The target is an anti-sigma factor antagonist from Oscillatoriales, possibly a single domain of it, and the binder is a nanobody.

Target sequence: MYASITDRGLVTVIRPRGEINASNAAAFQDQLTDTVASASNSRVVVDMDQVESLDSSGLMALVSGHSLAVRQGCEFGVCSVSPSIRIIFEISQLDRVFKIYGSPADVTAAIA

Starting nanobody: EVQLVESGGGLVQAGGSLRLSCVASGIIDDVGIRAWYRQPPGNERDWVATIVGLLTNYADSVKGRFTVSRDNAKNTLYLQMNSLEPEDTATYYCWDDENQIWGQGTLVTVSS

The predicted pose of the binder on its target:
């Protein structure tokens, strides 16, 4: 699993790829929390465009990043969520916890 | 303003069960991150279980024996503890992530 990071002014975008599951969720969580801790912006967004699957371990990694961002006074959200991944968020009610945007552009527009 | 009060602790024999409660006073998010931690005598506070929305996650040492749940109508977080072992002896604390607060703790003692 690989995630790229982009700073777009007031937004840091993290792009994980592939499957996020028990075998790699801890590494993803570490990368996510390190990025949140190092962010120079008031908002962190996880771009889910290249995420193929997400289980409960992956969901907990996202929750951990959200928790850290909130403690630092940063907003936390997700974007580019496929229909199958959105169902996972809805079943777990995490769609009520995370801000979910359509695309990275929608995140930038919400800031402006 | 928001306070958490744990209850339900006590002395129980190994193999027994207890249900802990954590009642929140004040305004609390009905899908937000809440957790149970425990502090064994002379040791650091360890994570036990987390609930966010309907998603639950557990420390390996308690999986299959403990169940976290919440009743939003009563602003109460529960921890059902089954098949208790002496190693489960600790002060149990609930945590609310939105308000960044701990409860005062409830002592669980498991005797052999």
């Amino acid at each position: 699993m690989y995630a790229s990071i982009t700073d777009r002014g007031l937004v840091t975008v993290i792009r994980p790829r592939g499957e996020i599951n028990a075998s790699n969720a801890a590494a993803f969580q570490d990368q996510l929390t390190d990025t949140v801790a190092s962010a120079s912006n008031s908002r962190v967004v996880v771009d889910m465009d290249q995420v193929e699957s997400l289980d409960s371990s992956g969901l907990m990694a996202l929750v951990s990043g959200h928790s850290l961002a909130v403690r630092q006074g940063c907003e936390f959200g997700v974007c580019s969520v496929s229909p199958s991944i959105r169902i996972i968020f809805e079943i777990s009610q995490l769609d009520r916890v995370f801000k979910i945007y359509g695309s990275p552009a929608d995140v930038t527009a919400a800031i402006a | 303003e928001v306070q958490l009060v744990e209850s339900g602790g006590g002395l129980v024999q190994a193999g027994g069960s207890l249900r802990l409660s954590c009642v929140a006073s004040g305004i609390i998010d009905d899908v937000g991150i809440r957790a149970w931690y425990r502090q064994p005598p002379g040791n650091e506070r360890d994570w036990v279980a987390t609930i966010v929305g309907l998603l639950t996650n557990y420390a390996d040492s308690v999986k299959g024996r403990f169940t976290v749940s919440r009743d939003n109508a009563k602003n109460t977080l529960y921890l059902q503890m089954n098949s208790l072992e002496p190693e489960d002896t600790a002060t149990y604390y609930c945590w609310d992530d939105e308000n960044q607060i701990w409860g005062q703790g409830t002592l669980v003692t498991v005797s052999s």

Residues are numbered sequentially along each chain, not by an antibody scheme. The nanobody sits on a mostly helical surface. Its CDR2 covers target M60, V63 and L94 and hydrogen-bonds to S92, CDR1 reaches target R96 and V97, and CDR3 meets target S67 and R71. All structures and binding effects here come from computation, not experiment. Each mutant is compared with the template, the best design so far, and substitutions are always in the nanobody.

The first mutant combines V31T and I33L. V31 rests against target R96 and V97, and I33 against V63 and S67. It comes out behind in the prediction, with no reliable pose. Threonine may be too polar to lie beside target V97.

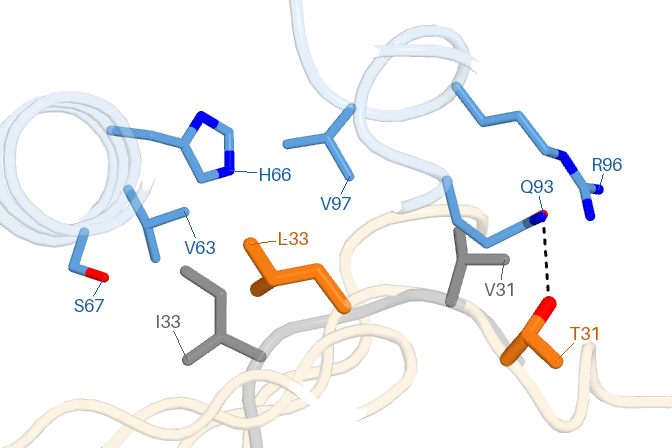
V31T and I33L near target V63, S67, R96 and V97, with old side chains gray, new ones orange and target residues blue. In every panel, a dashed line is a polar contact in that particular model; some don't hold up in repeat predictions, and the text doesn't count them.

V31A shrinks that same valine, while L55F enlarges a leucine lying on target S56, L59 and M60. Predicted binding is weaker and the placement uncertain. Alanine could leave a gap, or the ring could crowd the target.

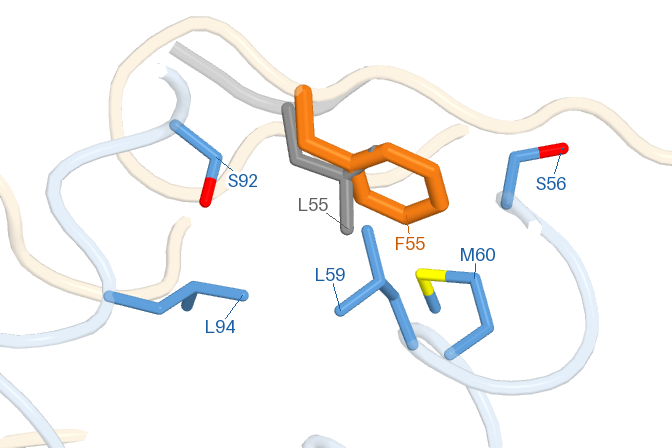
L55F beside target S56, L59 and M60.

V52I alters a contact with target V63 and L94. It comes with L54V, at a residue that touches target S92 and Q93 and forms a backbone-to-backbone hydrogen bond with S92. The predicted loss is large, and no convincing complex emerges. Both changes are conservative, which suggests that shape matters here as well as hydrophobicity.

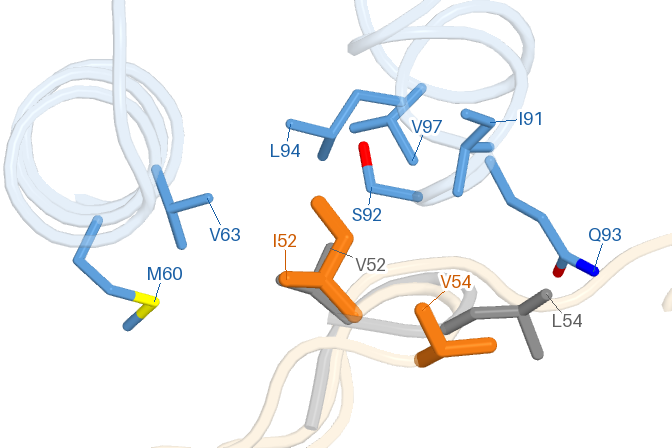
V52I and L54V among target V63, S92, Q93 and L94.

G53A replaces a glycine that only grazes target S92 and Q93, and L54P replaces its hydrogen-bonded neighbor. This pair is predicted to be severely damaging. No pose is dependable, but both substitutions restrict the backbone and might distort the loop facing S92.

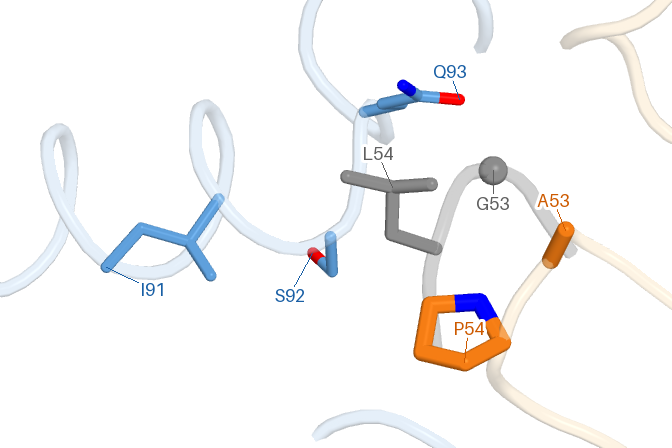
G53A and L54P next to target I91, S92 and Q93.

I33Y puts a ring where isoleucine meets target V63 and S67, and Q100D changes the glutamine against target R71. The mutant falls behind in the prediction, its position unresolved. Aspartate might suit an arginine, but it is shorter than glutamine, and tyrosine may be too bulky.

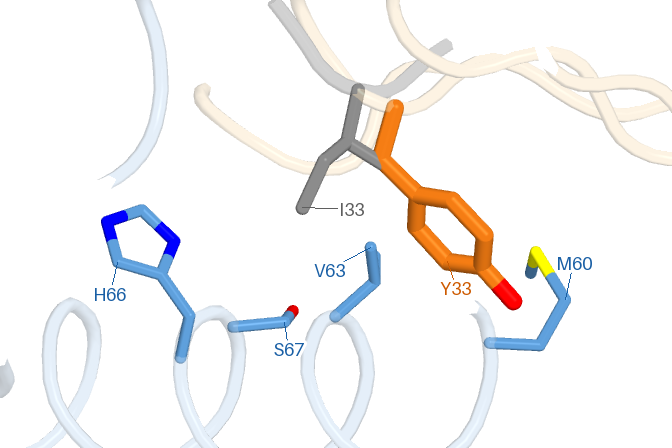
I33Y near target V63, H66 and S67.

D30Q removes the charge that forms a salt bridge with target R96, while L55H changes the leucine on target L59 and M60. The result is a predicted loss without a clear binding mode. Histidine may fit those nonpolar neighbors poorly, though the charge change could also contribute.

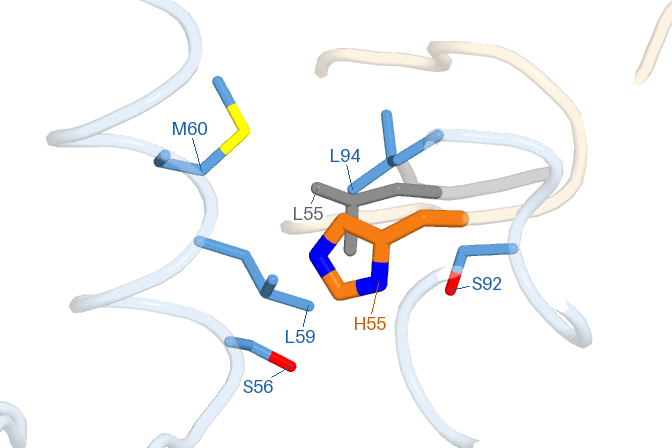
L55H beside target S56, L59 and M60.

I33V shortens the side chain on target V63 and S67, and G53L adds one near S92 and Q93. Predicted binding is much weaker, with no trustworthy arrangement. The loop may lack room for leucine.

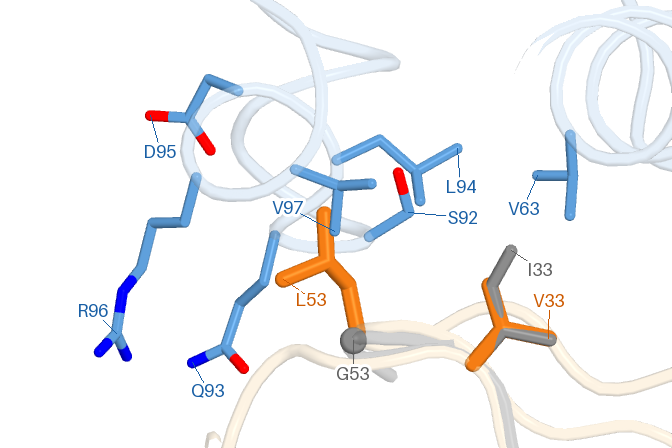
I33V and G53L overlaid on the template's pose, near target V63, S92 and Q93.

G53E brings an acid to the glycine by target S92, and L55M a more flexible chain to the contact with L59 and M60. This mutant comes out far behind in the prediction and cannot be placed with confidence. Methionine is the milder change, so suspicion falls on losing glycine.

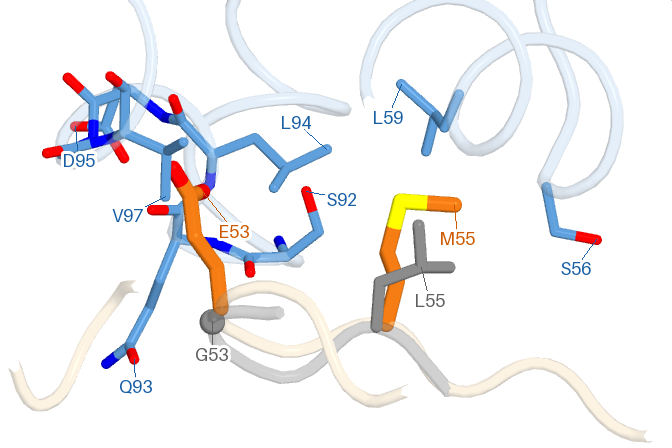
G53E and L55M superposed on the template's pose, by target L59, S92 and Q93.

L54G strips away the side chain on target S92 and Q93, while L55F again puts a ring where leucine meets M60. A large predicted loss follows, and the pose is undefined. Glycine can still make backbone hydrogen bonds, but leucine's packing may help hold this one in place.

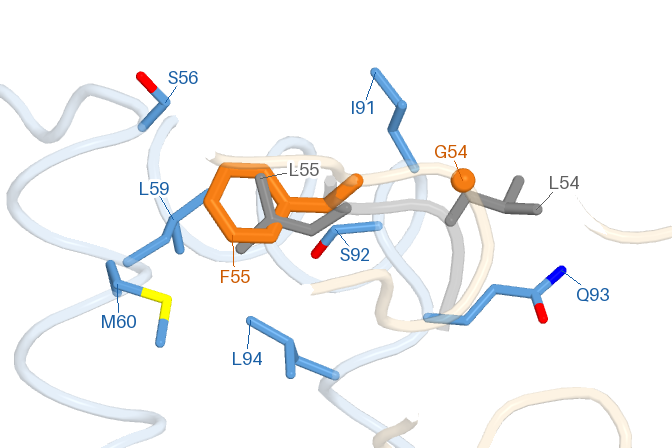
L54G and L55F near target M60, S92 and Q93.

G53N and L55R add polar groups at the positions facing target S92 and M60, respectively. They are predicted to be very damaging, leaving no credible pose. Asparagine often mimics glycine's backbone angles but needs more space, and burying arginine's charge is usually costly.

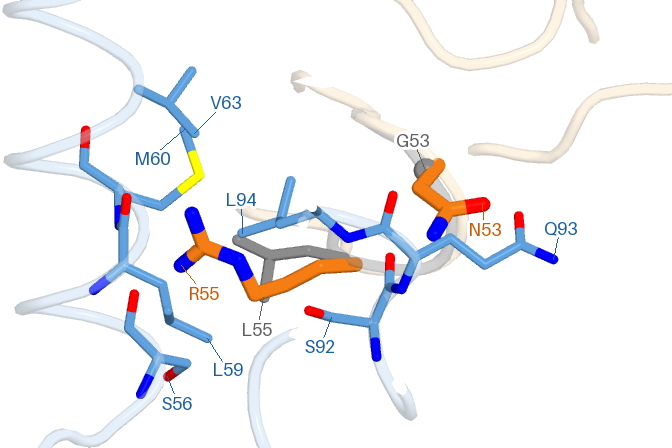
G53N and L55R set on the template's pose, near target L59, M60 and S92.

D30E lengthens the acid paired with target R96, and L54M unbranches the side chain on S92 and Q93. Predicted binding weakens. Charge and hydrophobicity are preserved, and with no firm pose the cause remains unclear.

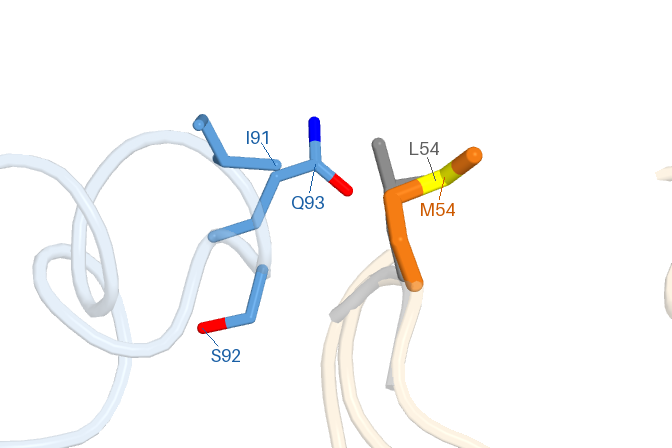
L54M against target I91, S92 and Q93.

I33W and G53Q add bulk at the contact with target V63 and S67 and at the glycine near S92. The prediction puts this mutant behind, without a settled orientation. Either side chain could be too large.

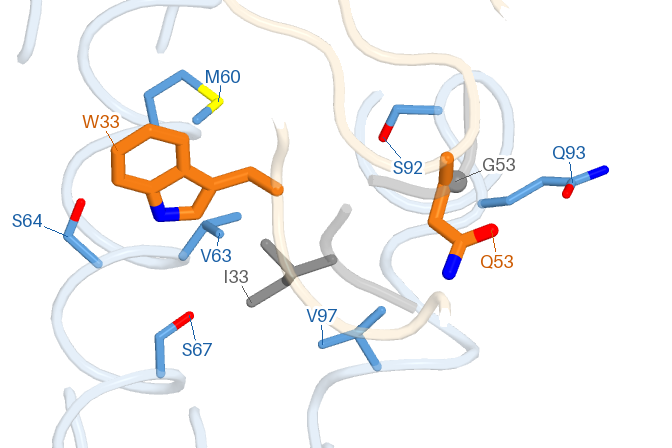
I33W and G53Q near target V63, S67, S92 and Q93.

I33L returns at the contact with target V63 and S67, now with N57D, at an asparagine resting on target M60. The pair is predicted to be advantageous and becomes the template. L33 only brushes V63, and D57 still lies on M60, so the contacts do not explain the gain. Since I33L also appeared in a losing mutant, its partner substitution seems to matter.

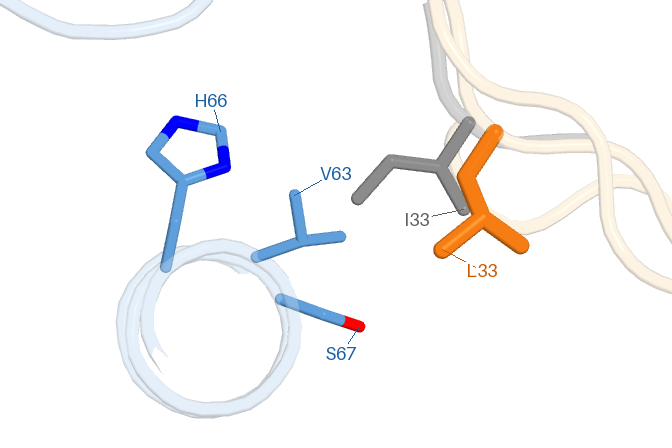
I33L beside target V63, H66 and S67.

On this template, D30E extends the salt-bridge partner of target R96, and G53D places an acid near S92 and Q93. Predicted binding is far weaker, and the pose becomes unreliable. Every replacement of G53 has accompanied a loss, hinting that the loop needs glycine's small size or flexibility.

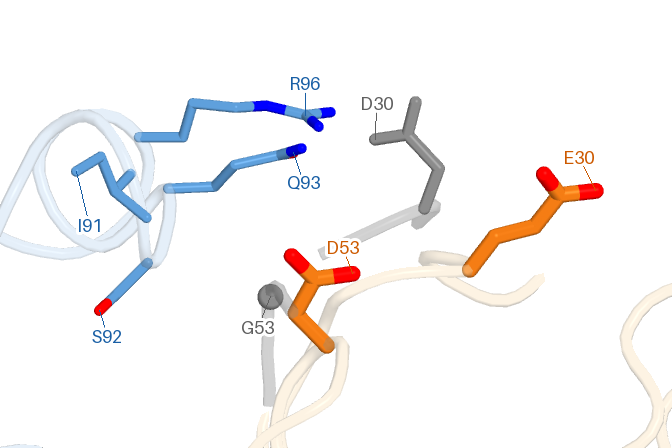
D30E and G53D near target S92, Q93 and R96.

G53L, at that glycine, is now paired with L55I, which moves the branch point of the side chain on target S56, L59 and M60. The predicted loss is again large, with no well-defined complex. This fits a need for glycine at 53, although isoleucine may share the blame.

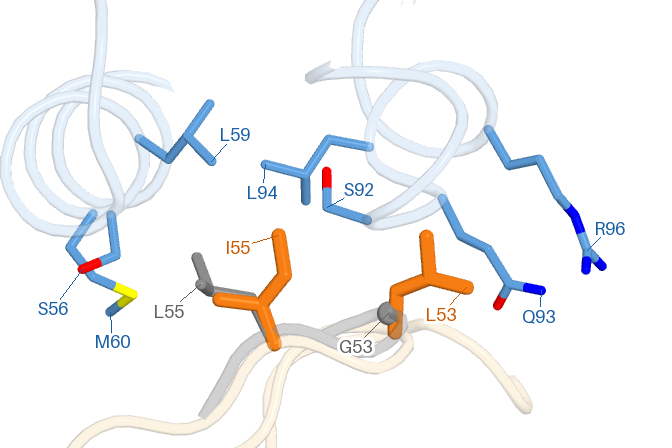
G53L and L55I overlaid on the template's pose, near target L59, M60 and S92.

D30E, at the salt bridge to target R96, is combined with L55G, which removes the side chain on target S56, L59 and M60. This mutant comes out ahead in the prediction and becomes the template. E30 has no lasting target contact, and G55 only skims M60 and V63. The nanobody shifts: its T50 and D57 leave target M60, and its D97 gives up a hydrogen bond to target S67. Instead, T50 hydrogen-bonds to S67, L33 meets target V70, and framework W47 lies against target R71. Removing leucine plausibly allows this new seating, which none of the bulkier replacements is seen to reach, but neither substitution is tested alone.

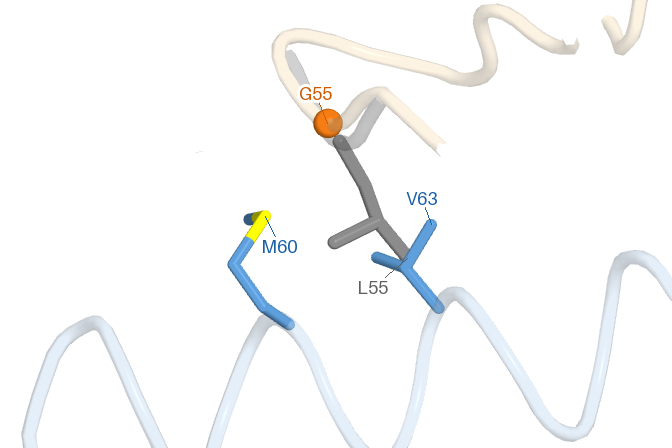
L55G by target M60 and V63, with the previous binder laid onto the new pose.

V31Y enlarges a valine that now touches target Q93, R96 and V97, and L33M changes the leucine on V70. Together they are predicted to be strongly damaging. M33 reaches target H66 as well as V70, but Y31 keeps only Q93. The nanobody's D57 also loses target S67, and its D97 loses V70. The ring may not fit where valine did, loosening the wider interface.

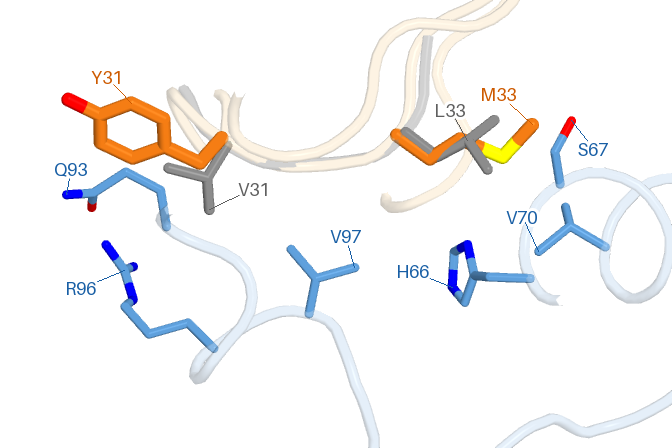
V31Y and L33M among target H66, V70, Q93, R96 and V97.

T50I replaces the threonine hydrogen-bonded to target S67, and V52P the valine nestled among target V63, H66, L94 and V97. The mutant falls far behind in the prediction, with no dependable pose. Isoleucine lacks the hydroxyl and proline may bend CDR2, either of which could explain the loss.

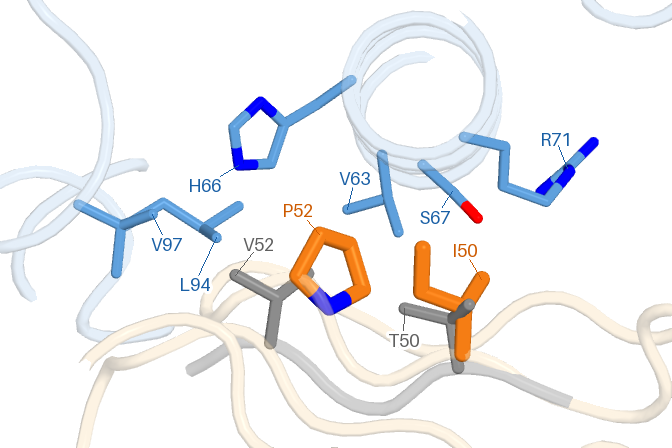
T50I and V52P placed on the template's pose, near target V63, H66, S67 and L94.

The best design overall carries D30E, I33L, L55G and N57D. Its predicted binding is much stronger than that of the start, though the modelled interface is only moderately certain.

Final nanobody: EVQLVESGGGLVQAGGSLRLSCVASGIIDEVGLRAWYRQPPGNERDWVATIVGLGTDYADSVKGRFTVSRDNAKNTLYLQMNSLEPEDTATYYCWDDENQIWGQGTLVTVSS

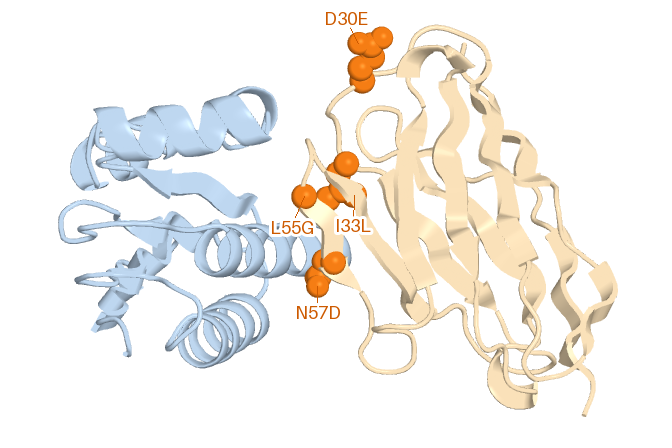
The whole final complex, with the target pale blue, the nanobody pale orange and the side chains that differ from the start as orange spheres.

Because substitutions come in pairs, this target's preferences at single positions are inferences. The predictions favor compact aliphatic side chains on its nonpolar surface: nanobody V52 among target V63, H66, L94 and V97, V31 against target Q93, R96 and V97, and L33 on target V70. They favor leucine at 54, with its backbone bonded to target S92, flanked by glycines at 53 and 55. Small polar side chains suit the target's helical serines, with nanobody T50 hydrogen-bonding to S67 and D57 to S64. Nanobody W47 on target R71 and D97 on target V70 complete the interface, while the original salt bridge to R96 and close packing on M60 appear dispensable. The predictions argue against any side chain at 53, aromatic rings at 31, 33 or 55, proline at 52 or 54, and losing the hydroxyl at 50.